The target was the acetolactate synthase small subunit from Kytococcus, or possibly one domain of it.

Target sequence: MKRHALSVTAENHPGVLTKVCGLFATRDANIQYLAAAPTLQKGVSHMTIVVRANDQFDVEDLITHVEQVPHVVAVEAIDDVDAVATELQTTADRAPRTVGSLTQRAF

Starting nanobody, numbered sequentially along its chain: QVQLQESGGGLVQAGGSLRLSCAVSGITFRSYVMYWYRQAPGKQRELVAIILTKGRTYYADSAKGRFTISRDNTKNTVYLQMDNLKPEDTAVYYCNAWYVIDGYWGQGTQVTVSS

Here is the predicted structure of the unmutated complex.
């Protein structure tokens, strides 16, 4: 089992997250972490997704299909999956970060 | 502490050009996806352009062919080159950075395009 991390930028619409998650399910990929937040700016969300999948999982094929979901704007694989997972786990274990000028916190 | 500082805004005639800069400190800049947004008076803030960590770019329809986003990871700076400016491009332009769960906004720079 290997892990993969994706960064997804999307326009806010009902069912976008459902469609994206469904693409992982049809490929037998188990979501280990999901962080999603609407921005302070109307209509845009940021999502970070960490999945565990078997050796047959093709992350580039998944990215291609996620990019085709209506309202998805940008998708990128994050190379350092362990750093991403550690940050998500550390944040889940700790208090929220101190807010700067216009800092947003995703969950 | 994290700081995002936009610069390069100003008053320009229609058909002219401006280059916006956003200097970033307090983060590992190369790991962040960088965005430009804008907000015209009385309107919602809207996405203009995205540059991913590996340099792939995305543009709103209103920006395609006229605007170019770029980044310099050695200077921790993202840029927006705006060409063939129109009065409807008049807005406050904001840079935004996002990595995993951390999102940061700049204070904005005003762009005013006169007819």
């Amino acid at each position: 089992m290997k892990r993969h991390a994706l960064s997804v930028t999307a326009e806010n619409h009902p069912g976008v997250l459902t469609k994206v998650c469904g693409l992982f399910a049809t490929r037998d990929a188990n979501i280990q972490y999901l962080a999603a937040a609407p921005t302070l700016q109307k209509g845009v969300s940021h999502m970070t997704i960490v999945v565990r999948a078997n050796d047959q999982f093709d992350v580039e094929d998944l990215i291609t299909h996620v990019e085709q979901v209506p309202h998805v704007v940008a998708v990128e694989a994050i190379d350092d999956v362990d750093a991403v997972a550690t940050e998500l786990q550390t944040t889940a274990d700790r208090a929220p970060r101190t807010v700067g000028s216009l800092t947003q916190r995703a969950f | 502490q994290v700081q995002l500082q936009e610069s390069g805004g100003g008053l320009v005639q229609a058909g002219g050009s401006l280059r916006l800069s956003c200097a970033v400190s307090g983060i590992t800049f190369r790991s962040y996806v960088m965005y430009w947004y804008r907000q015209a008076p009385g309107k919602q803030r809207e996405l203009v352009a995205i540059i991913l960590t590996k340099g792939r770019t995305y543009y709103a329809d209103s920006a395609k062919g006229r605007f170019t986003i770029s980044r310099d990871n050695t200077k921790n700076t993202v840029y927006l080159q705006m060409d063939n400016l129109k009065p409807e491009d008049t807005a406050v332009y904001y840079c935004n950075a996002w990595y995993v769960i951390d999102g940061y906004w700049g204070q904005g720079t005003q762009v005013t395009v006169s007819s």

All the structures and binding effects described here were computed, and none was measured.

The first step put proline in place of Leu52, in the nanobody's CDR2 loop, and was computed to be unfavorable. Leucine had rested against the target's Glu76, and proline did the same, while the binder's Trp105 gained a contact with target Leu40. These contacts did not explain the setback, though proline's rigid backbone may have suited this spot poorly. The starting design remained the baseline.

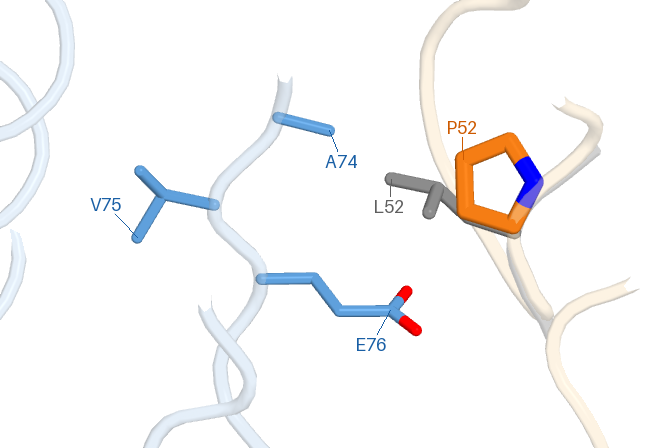
Proline in place of Leu52 near target Ala74, Val75 and Glu76, with the old side chain gray, the new one orange and target residues blue. Only one of the repeated predictions is pictured each time, with dashes for its possible hydrogen bonds; the text goes by what most predictions agree on, which may be fewer bonds.

Asparagine in place of Trp98, in CDR3, was predicted to be damaging. The smaller residue still lay against target His46, but the binder's Tyr35 stopped packing against that histidine, and its Val100 lost a backbone hydrogen bond to target Thr48. New contacts elsewhere did not compensate. The broad tryptophan ring probably helped hold its neighbors in position, and it was kept.

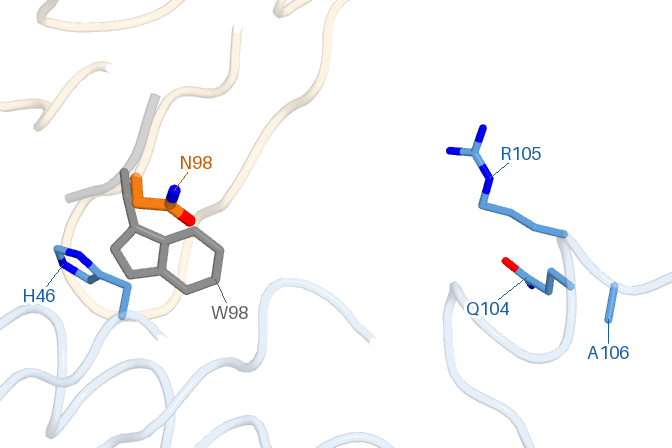
Asparagine in place of Trp98, shown with target His46.

Next came histidine in place of Tyr99, also in CDR3, which was predicted to be tolerated, with essentially no change. Tyrosine had only brushed the target's Ala83, Val84 and Glu87, and histidine had a similarly faint association with Ile78 and Glu87. Neither ring seemed to contribute much, and the baseline kept its tyrosine.

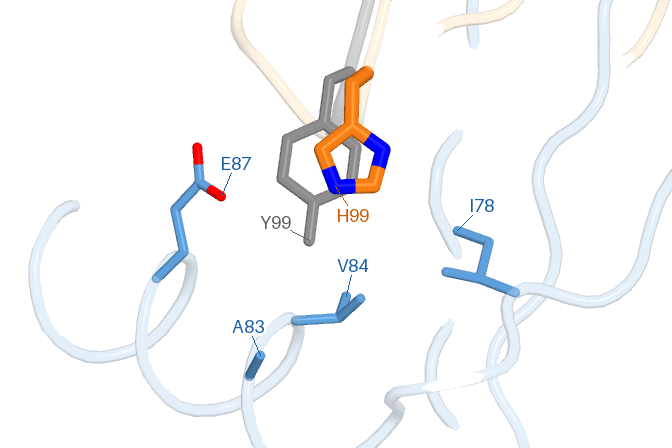
Histidine in place of Tyr99, near target Ile78, Ala83, Val84 and Glu87.

Glutamate in place of Gly103, further along CDR3, was computed to be unfavorable. Glycine had made no lasting contact, whereas glutamate formed a salt bridge with target Lys42 and a hydrogen bond to His46. The contacts alone would therefore have suggested a gain. Perhaps stripping water from the new charge, or giving up glycine's flexibility, cost more than the bonds returned. The mutation was dropped.

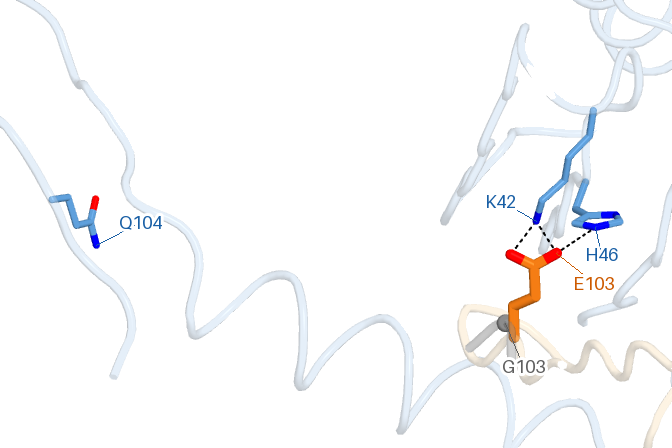
Glutamate in place of Gly103, with target Lys42 and His46.

The following step combined tryptophan in place of Tyr35 in CDR1, serine in place of Thr53 and leucine in place of Arg56 in CDR2, and phenylalanine in place of Tyr104 in CDR3. It was predicted to be severely damaging and was discarded. In the baseline, Tyr35 had hydrogen-bonded to target Thr9 and His46, Thr53 had bonded to target Glu76, and Arg56 had formed a salt bridge with target Glu67; Tyr104 had no regular partner. The variant could not be placed reliably on the target. Disturbing so much polar chemistry was a plausible cause, but no single mutation could be blamed.

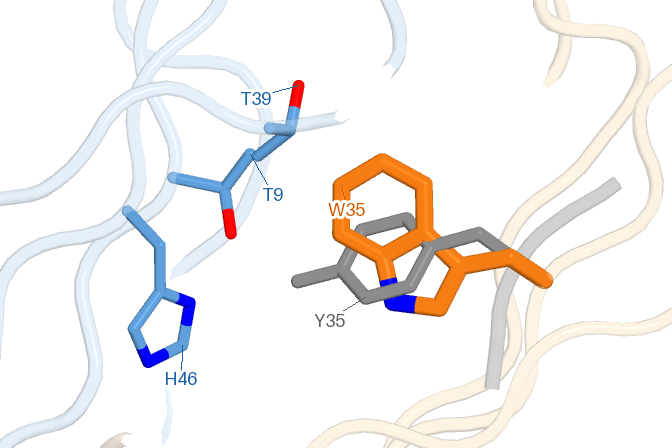
Tryptophan in place of Tyr35, near target Thr9, Thr39 and His46.

On its own, serine in place of Tyr35 was computed to be unfavorable. Tyrosine had both pressed against and hydrogen-bonded to the target's Thr9 and His46, while serine held on to neither. Both side chains carry a hydroxyl, so the difference probably lay in the ring, which supplies a packing surface and carries the hydroxyl far enough out to meet a partner. Tyrosine stayed.

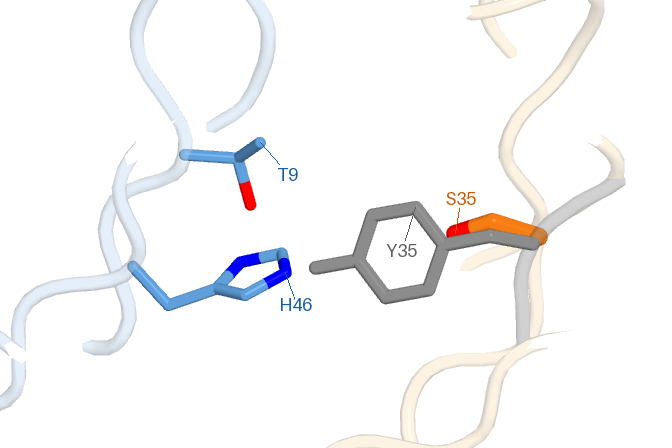
Serine in place of Tyr35, with target Thr9 and His46.

Lysine in place of Leu52 and isoleucine in place of Thr53 in CDR2 arrived with glutamine in place of Asp102 and arginine in place of Gly103 in CDR3. Together they were computed to be highly unfavorable, and none was kept. Leu52 and Thr53 had both met target Glu76, and isoleucine lacks threonine's hydrogen-bonding hydroxyl. Removing Asp102 might have eased repulsion from target Glu87, but with no dependable model of the complex, the individual effects could not be separated.

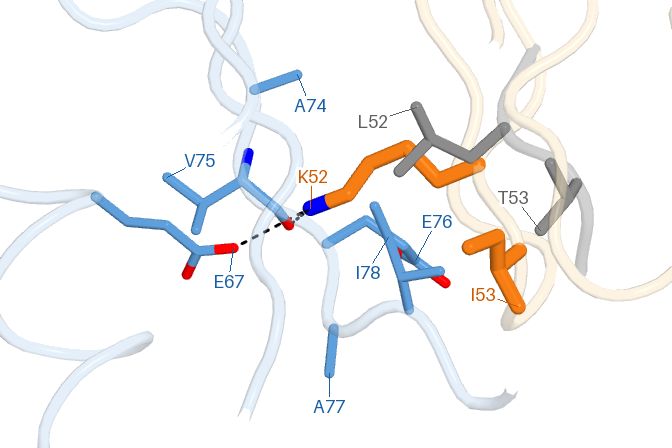
Lysine in place of Leu52 and isoleucine in place of Thr53, beside the target stretch from Ala74 to Ile78.

Another step placed tyrosine in place of Lys54 in CDR2, along with valine in place of Tyr99, serine in place of Ile101 and lysine in place of Asp102 in CDR3. The set was predicted to be very damaging, leaving the baseline unchanged. Tyrosine could not reproduce Lys54's salt bridge with target Asp79, and serine offered little of the nonpolar surface that Ile101 had laid against target Thr91. Either loss may have mattered, though no trustworthy bound arrangement emerged to show it.

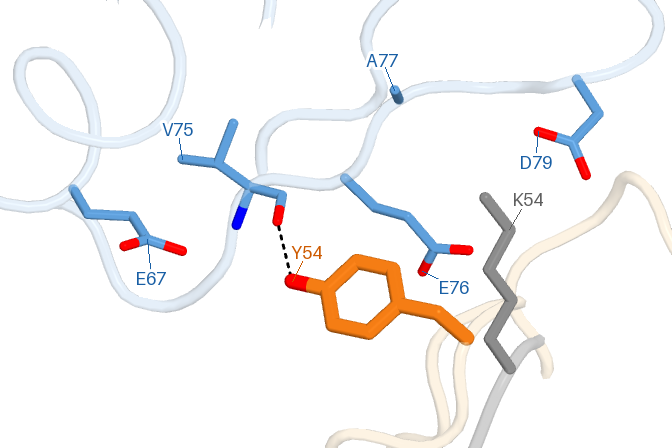
Tyrosine in place of Lys54, near target Glu76, Ala77 and Asp79.

Phenylalanine in place of Thr53, as a single mutation, was computed to be strongly unfavorable. Threonine had hydrogen-bonded to target Glu76 through both its backbone and its side chain. With phenylalanine, the nanobody no longer had a well-defined position on the target. A rigid, nonpolar ring seemed a poor partner for that carboxylate, and the baseline retained threonine.

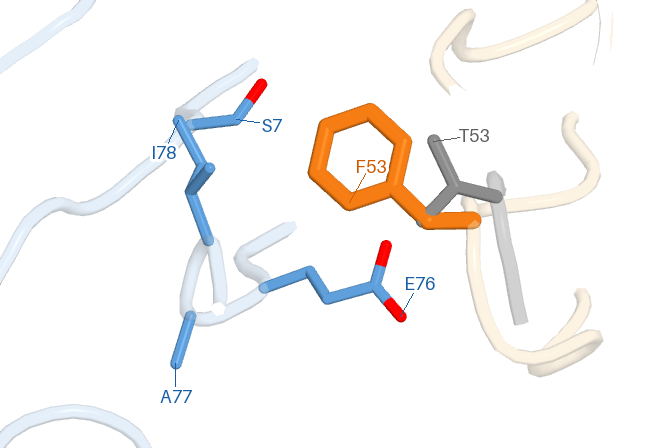
Phenylalanine in place of Thr53, with target Ser7, Glu76 and Ile78.

Proline in place of Tyr58, at the far end of CDR2, was predicted to be advantageous and entered the baseline. Tyrosine had hydrogen-bonded to target Glu67 and leaned on Val73 and Ala74. Proline gave up the bond and merely grazed those nonpolar residues, while the binder's Lys54 gained a hydrogen bond to the backbone of target Ala77. That trade did not readily explain the gain. Proline may have steadied the local backbone in a useful shape.

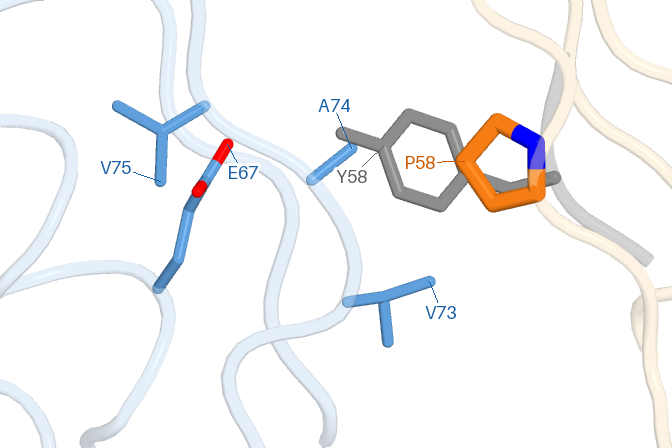
Proline in place of Tyr58, near target Glu67, Val73 and Ala74.

The new baseline then received histidine in place of Leu52 and leucine in place of Lys54 in CDR2, plus tryptophan in place of Val100 and arginine in place of Ile101 in CDR3. This was predicted to be severely damaging and was not carried forward. Val100 had nestled among target Thr48, Val84, Glu87 and Leu88, where tryptophan may have been too large, and leucine removed the charge that had paired with target Asp79. Both explanations remained tentative because the variant's placement was uncertain.

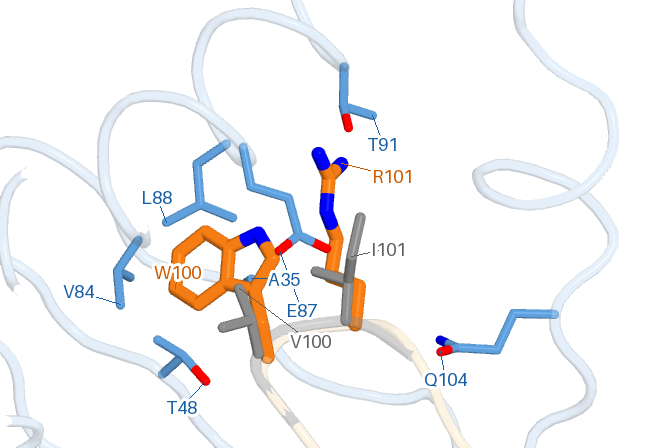
Tryptophan in place of Val100 and arginine in place of Ile101, laid onto the earlier design's pose near target Thr48, Val84, Leu88 and Thr91.

With lysine in place of Tyr35, the result was computed to be highly unfavorable. Tyrosine's close fit against target Thr9 and His46 gave way to a complex that could not be modelled with confidence. Lysine has the length that serine lacked, but it is flexible and charged, which suggested that reach alone could not replace a flat ring tipped with a hydroxyl. The baseline stood.

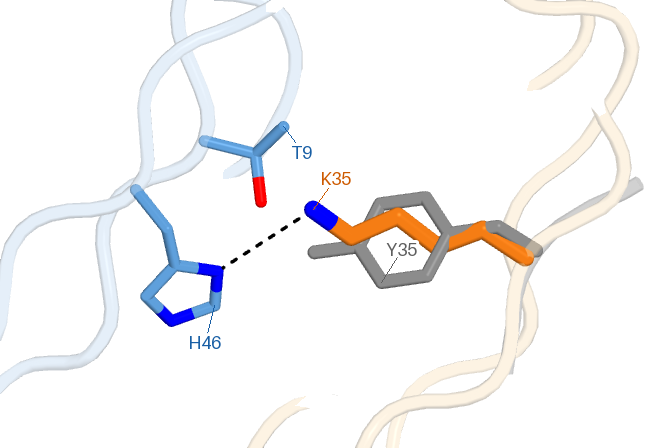
Lysine in place of Tyr35, beside target Thr9 and His46.

Histidine in place of Asp102, in CDR3, was computed to be favorable. Aspartate had held a negative charge close to Glu87 on a target helix. Histidine instead hydrogen-bonded to that glutamate and settled against it, and the binder's framework residue Trp105 picked up a contact with target Thr39. Turning a repulsion into an attraction was the likely source of the gain. His102 joined Pro58 in the baseline.

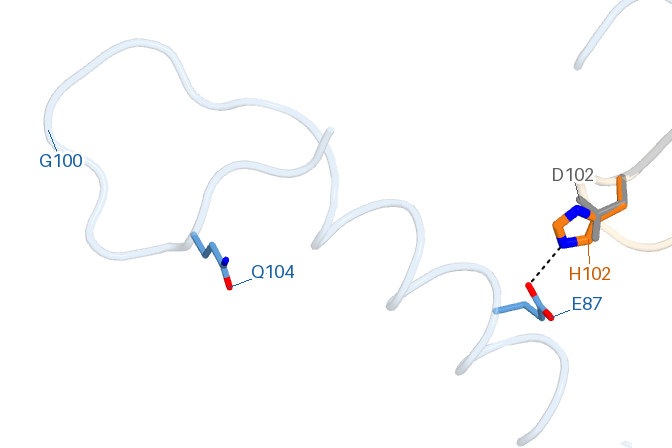
Histidine in place of Asp102, shown with target Glu87.

Alanine in place of Thr28, in CDR1, was predicted to be neutral. Neither residue made a persistent contact with the target, so trimming the side chain apparently took nothing from the interface and added nothing to it. The mutation was not adopted.

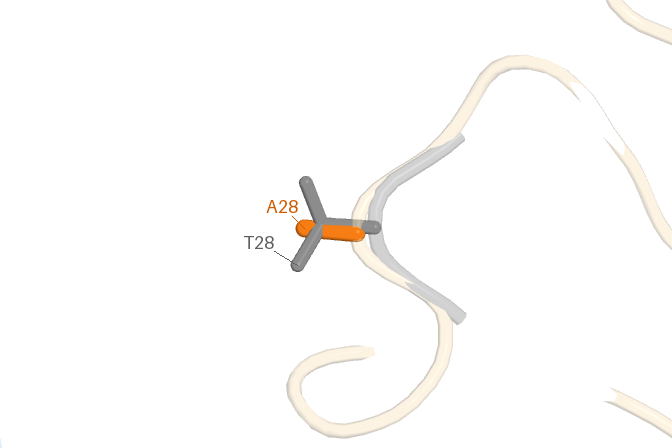
Alanine in place of Thr28, with no target residue close enough to be drawn.

Tyrosine in place of Lys54 and glycine in place of Arg56 in CDR2 were then paired with glycine in place of Asn96 and serine in place of Tyr99 in CDR3. The combination was computed to be strongly unfavorable and was set aside. Asn96 and Tyr99 had only skimmed the target, but Lys54 and Arg56 had formed salt bridges with its Asp79 and Glu67 and hydrogen bonds to its backbone. No convincing bound structure remained. Losing those positive charges was a reasonable suspect, although the added glycines could also have loosened the loops.

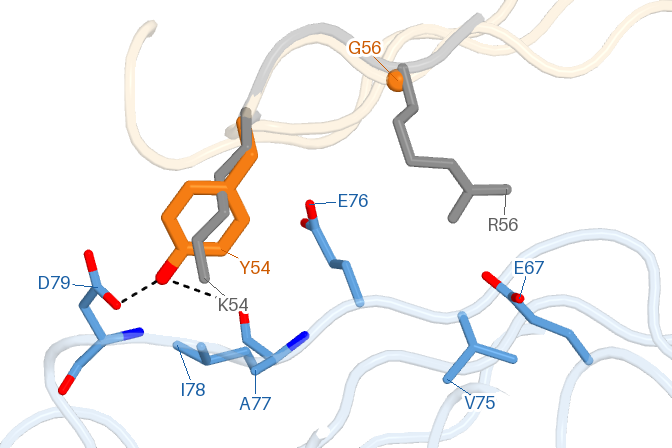
Tyrosine in place of Lys54 and glycine in place of Arg56, near target Glu67, Val75, Ala77 and Asp79.

The next step brought leucine in place of Ile50 and arginine in place of Thr53 in CDR2, with histidine in place of Tyr99 and asparagine in place of Gly103 in CDR3. It was predicted to be advantageous, and all four mutations entered the baseline.

Arg53 preserved the backbone hydrogen bond to target Glu76, formed a salt bridge with it, and reached further to hydrogen-bond with Ser7 and lie against Ile78. Leu50 kept isoleucine's contact with target Thr9 but not Val73, while His99 and Asn103 made only glancing contacts. Elsewhere, the binder's Trp98 exchanged target Ala37 for Ser7, Val8 and Met47, its Lys54 lost the bond to target Ala77, and its Val100 stopped packing against target Thr48. Arginine's length and charge looked well matched to the site, but this step could not assign the gain to any one mutation.

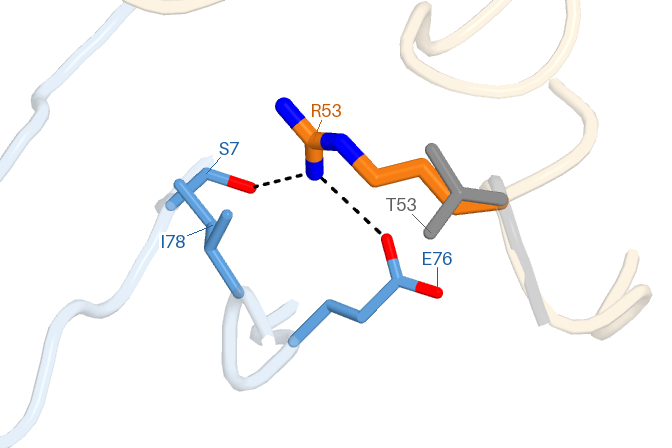
Arginine in place of Thr53, with target Ser7, Glu76 and Ile78.

Mutations across all three loops followed: proline in place of Phe29, phenylalanine in place of Arg53, tyrosine in place of Pro58 and arginine in place of His102. They were predicted to be very damaging, so the baseline held. Phe29 had no stable target contact and Pro58 only faint ones, whereas Arg53 and His102 had engaged target Glu76 and Glu87, respectively. The variant found no reliable docking position. Phenylalanine at position 53 had already fared badly alone, making it a likely contributor without clearing the others.

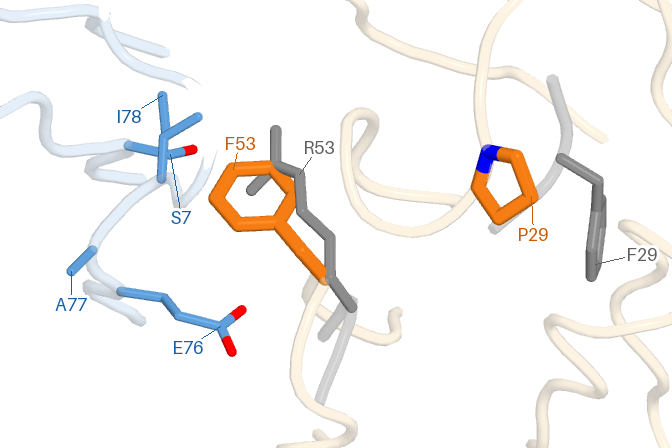
Phenylalanine in place of Arg53 and proline in place of Phe29, shown with target Ser7, Glu76 and Ile78.

Glycine in place of Arg53 was computed to be highly unfavorable. Only the backbone hydrogen bond to target Glu76 survived at this position, without the salt bridge or the contacts with Ser7 and Ile78. The binder's Leu50 also parted from target Thr9, and its Trp98 from target Ser7 and Val8, despite some new packing elsewhere. This isolated the arginine side chain as important to the baseline's predicted binding, perhaps partly through seating its neighbors, and it was retained.

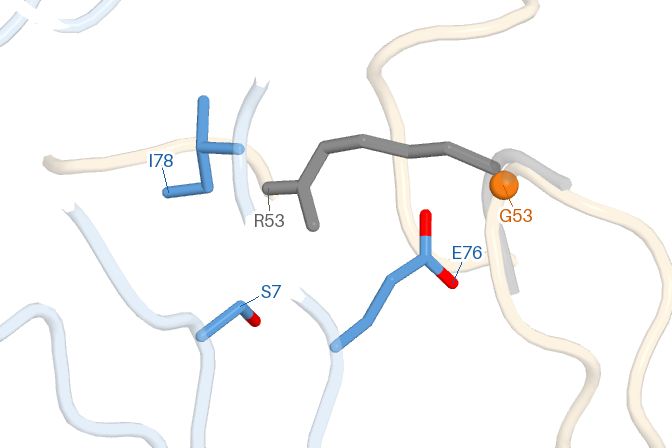
Glycine in place of Arg53, near target Ser7, Glu76 and Ile78.

Arginine in place of Tyr35 was predicted to be severely damaging and was discarded. Where tyrosine had fitted against target Thr9 and His46, arginine yielded no credible complex. Like lysine, it cost more than serine had against an earlier baseline, suggesting that a long, positively charged side chain here was more disruptive than simply losing the contacts.

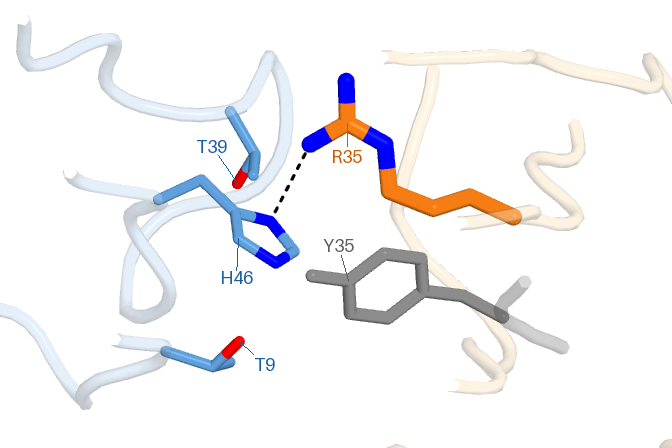
Arginine in place of Tyr35, with target Thr9, Thr39 and His46.

The best design overall carried leucine in place of Ile50, arginine in place of Thr53, proline in place of Tyr58, histidine in place of Tyr99, histidine in place of Asp102 and asparagine in place of Gly103. It was computed to be far more favorable than the starting nanobody, with a confidently predicted interface.

Final sequence: QVQLQESGGGLVQAGGSLRLSCAVSGITFRSYVMYWYRQAPGKQRELVALILRKGRTPYADSAKGRFTISRDNTKNTVYLQMDNLKPEDTAVYYCNAWHVIHNYWGQGTQVTVSS

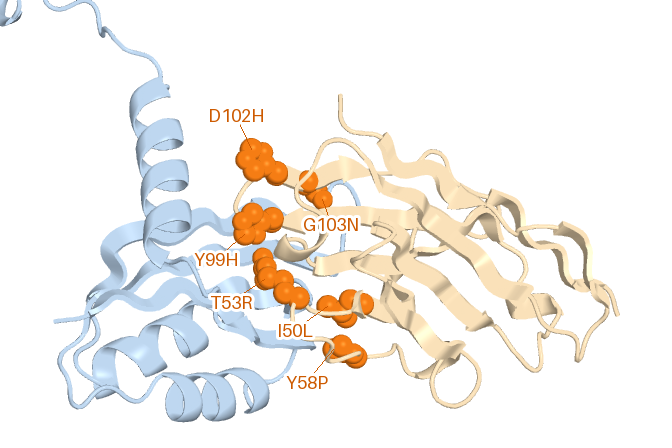
The whole final complex, with the target pale blue, the binder pale orange and the side chains that differ from the start as orange spheres.

Taken together, the predictions favored a binder whose CDR2 met the target's acidic residues with positive charge: Arg53 against Glu76, Lys54 against Asp79 and Arg56 against Glu67. The evidence was most direct for position 53, since the other two were changed only in groups. Around target His46, the predictions favored the binder's aromatic Tyr35 and Trp98, with Tyr35 and Leu50 also covering target Thr9. Along the target helix from Val84 to Thr91, the modelled interface used the binder's nonpolar Val100 and Ile101, plus a hydrogen-bonding histidine at 102. Proline was favored at binder position 58 for less evident reasons, while positions 28 and 99 were indifferent to the single mutations tried.

The choices to avoid on the binder, according to the same predictions, were a small or positively charged residue at 35, proline at 52, phenylalanine or glycine at 53, a small polar residue at 98, and an acidic side chain at 102 or 103.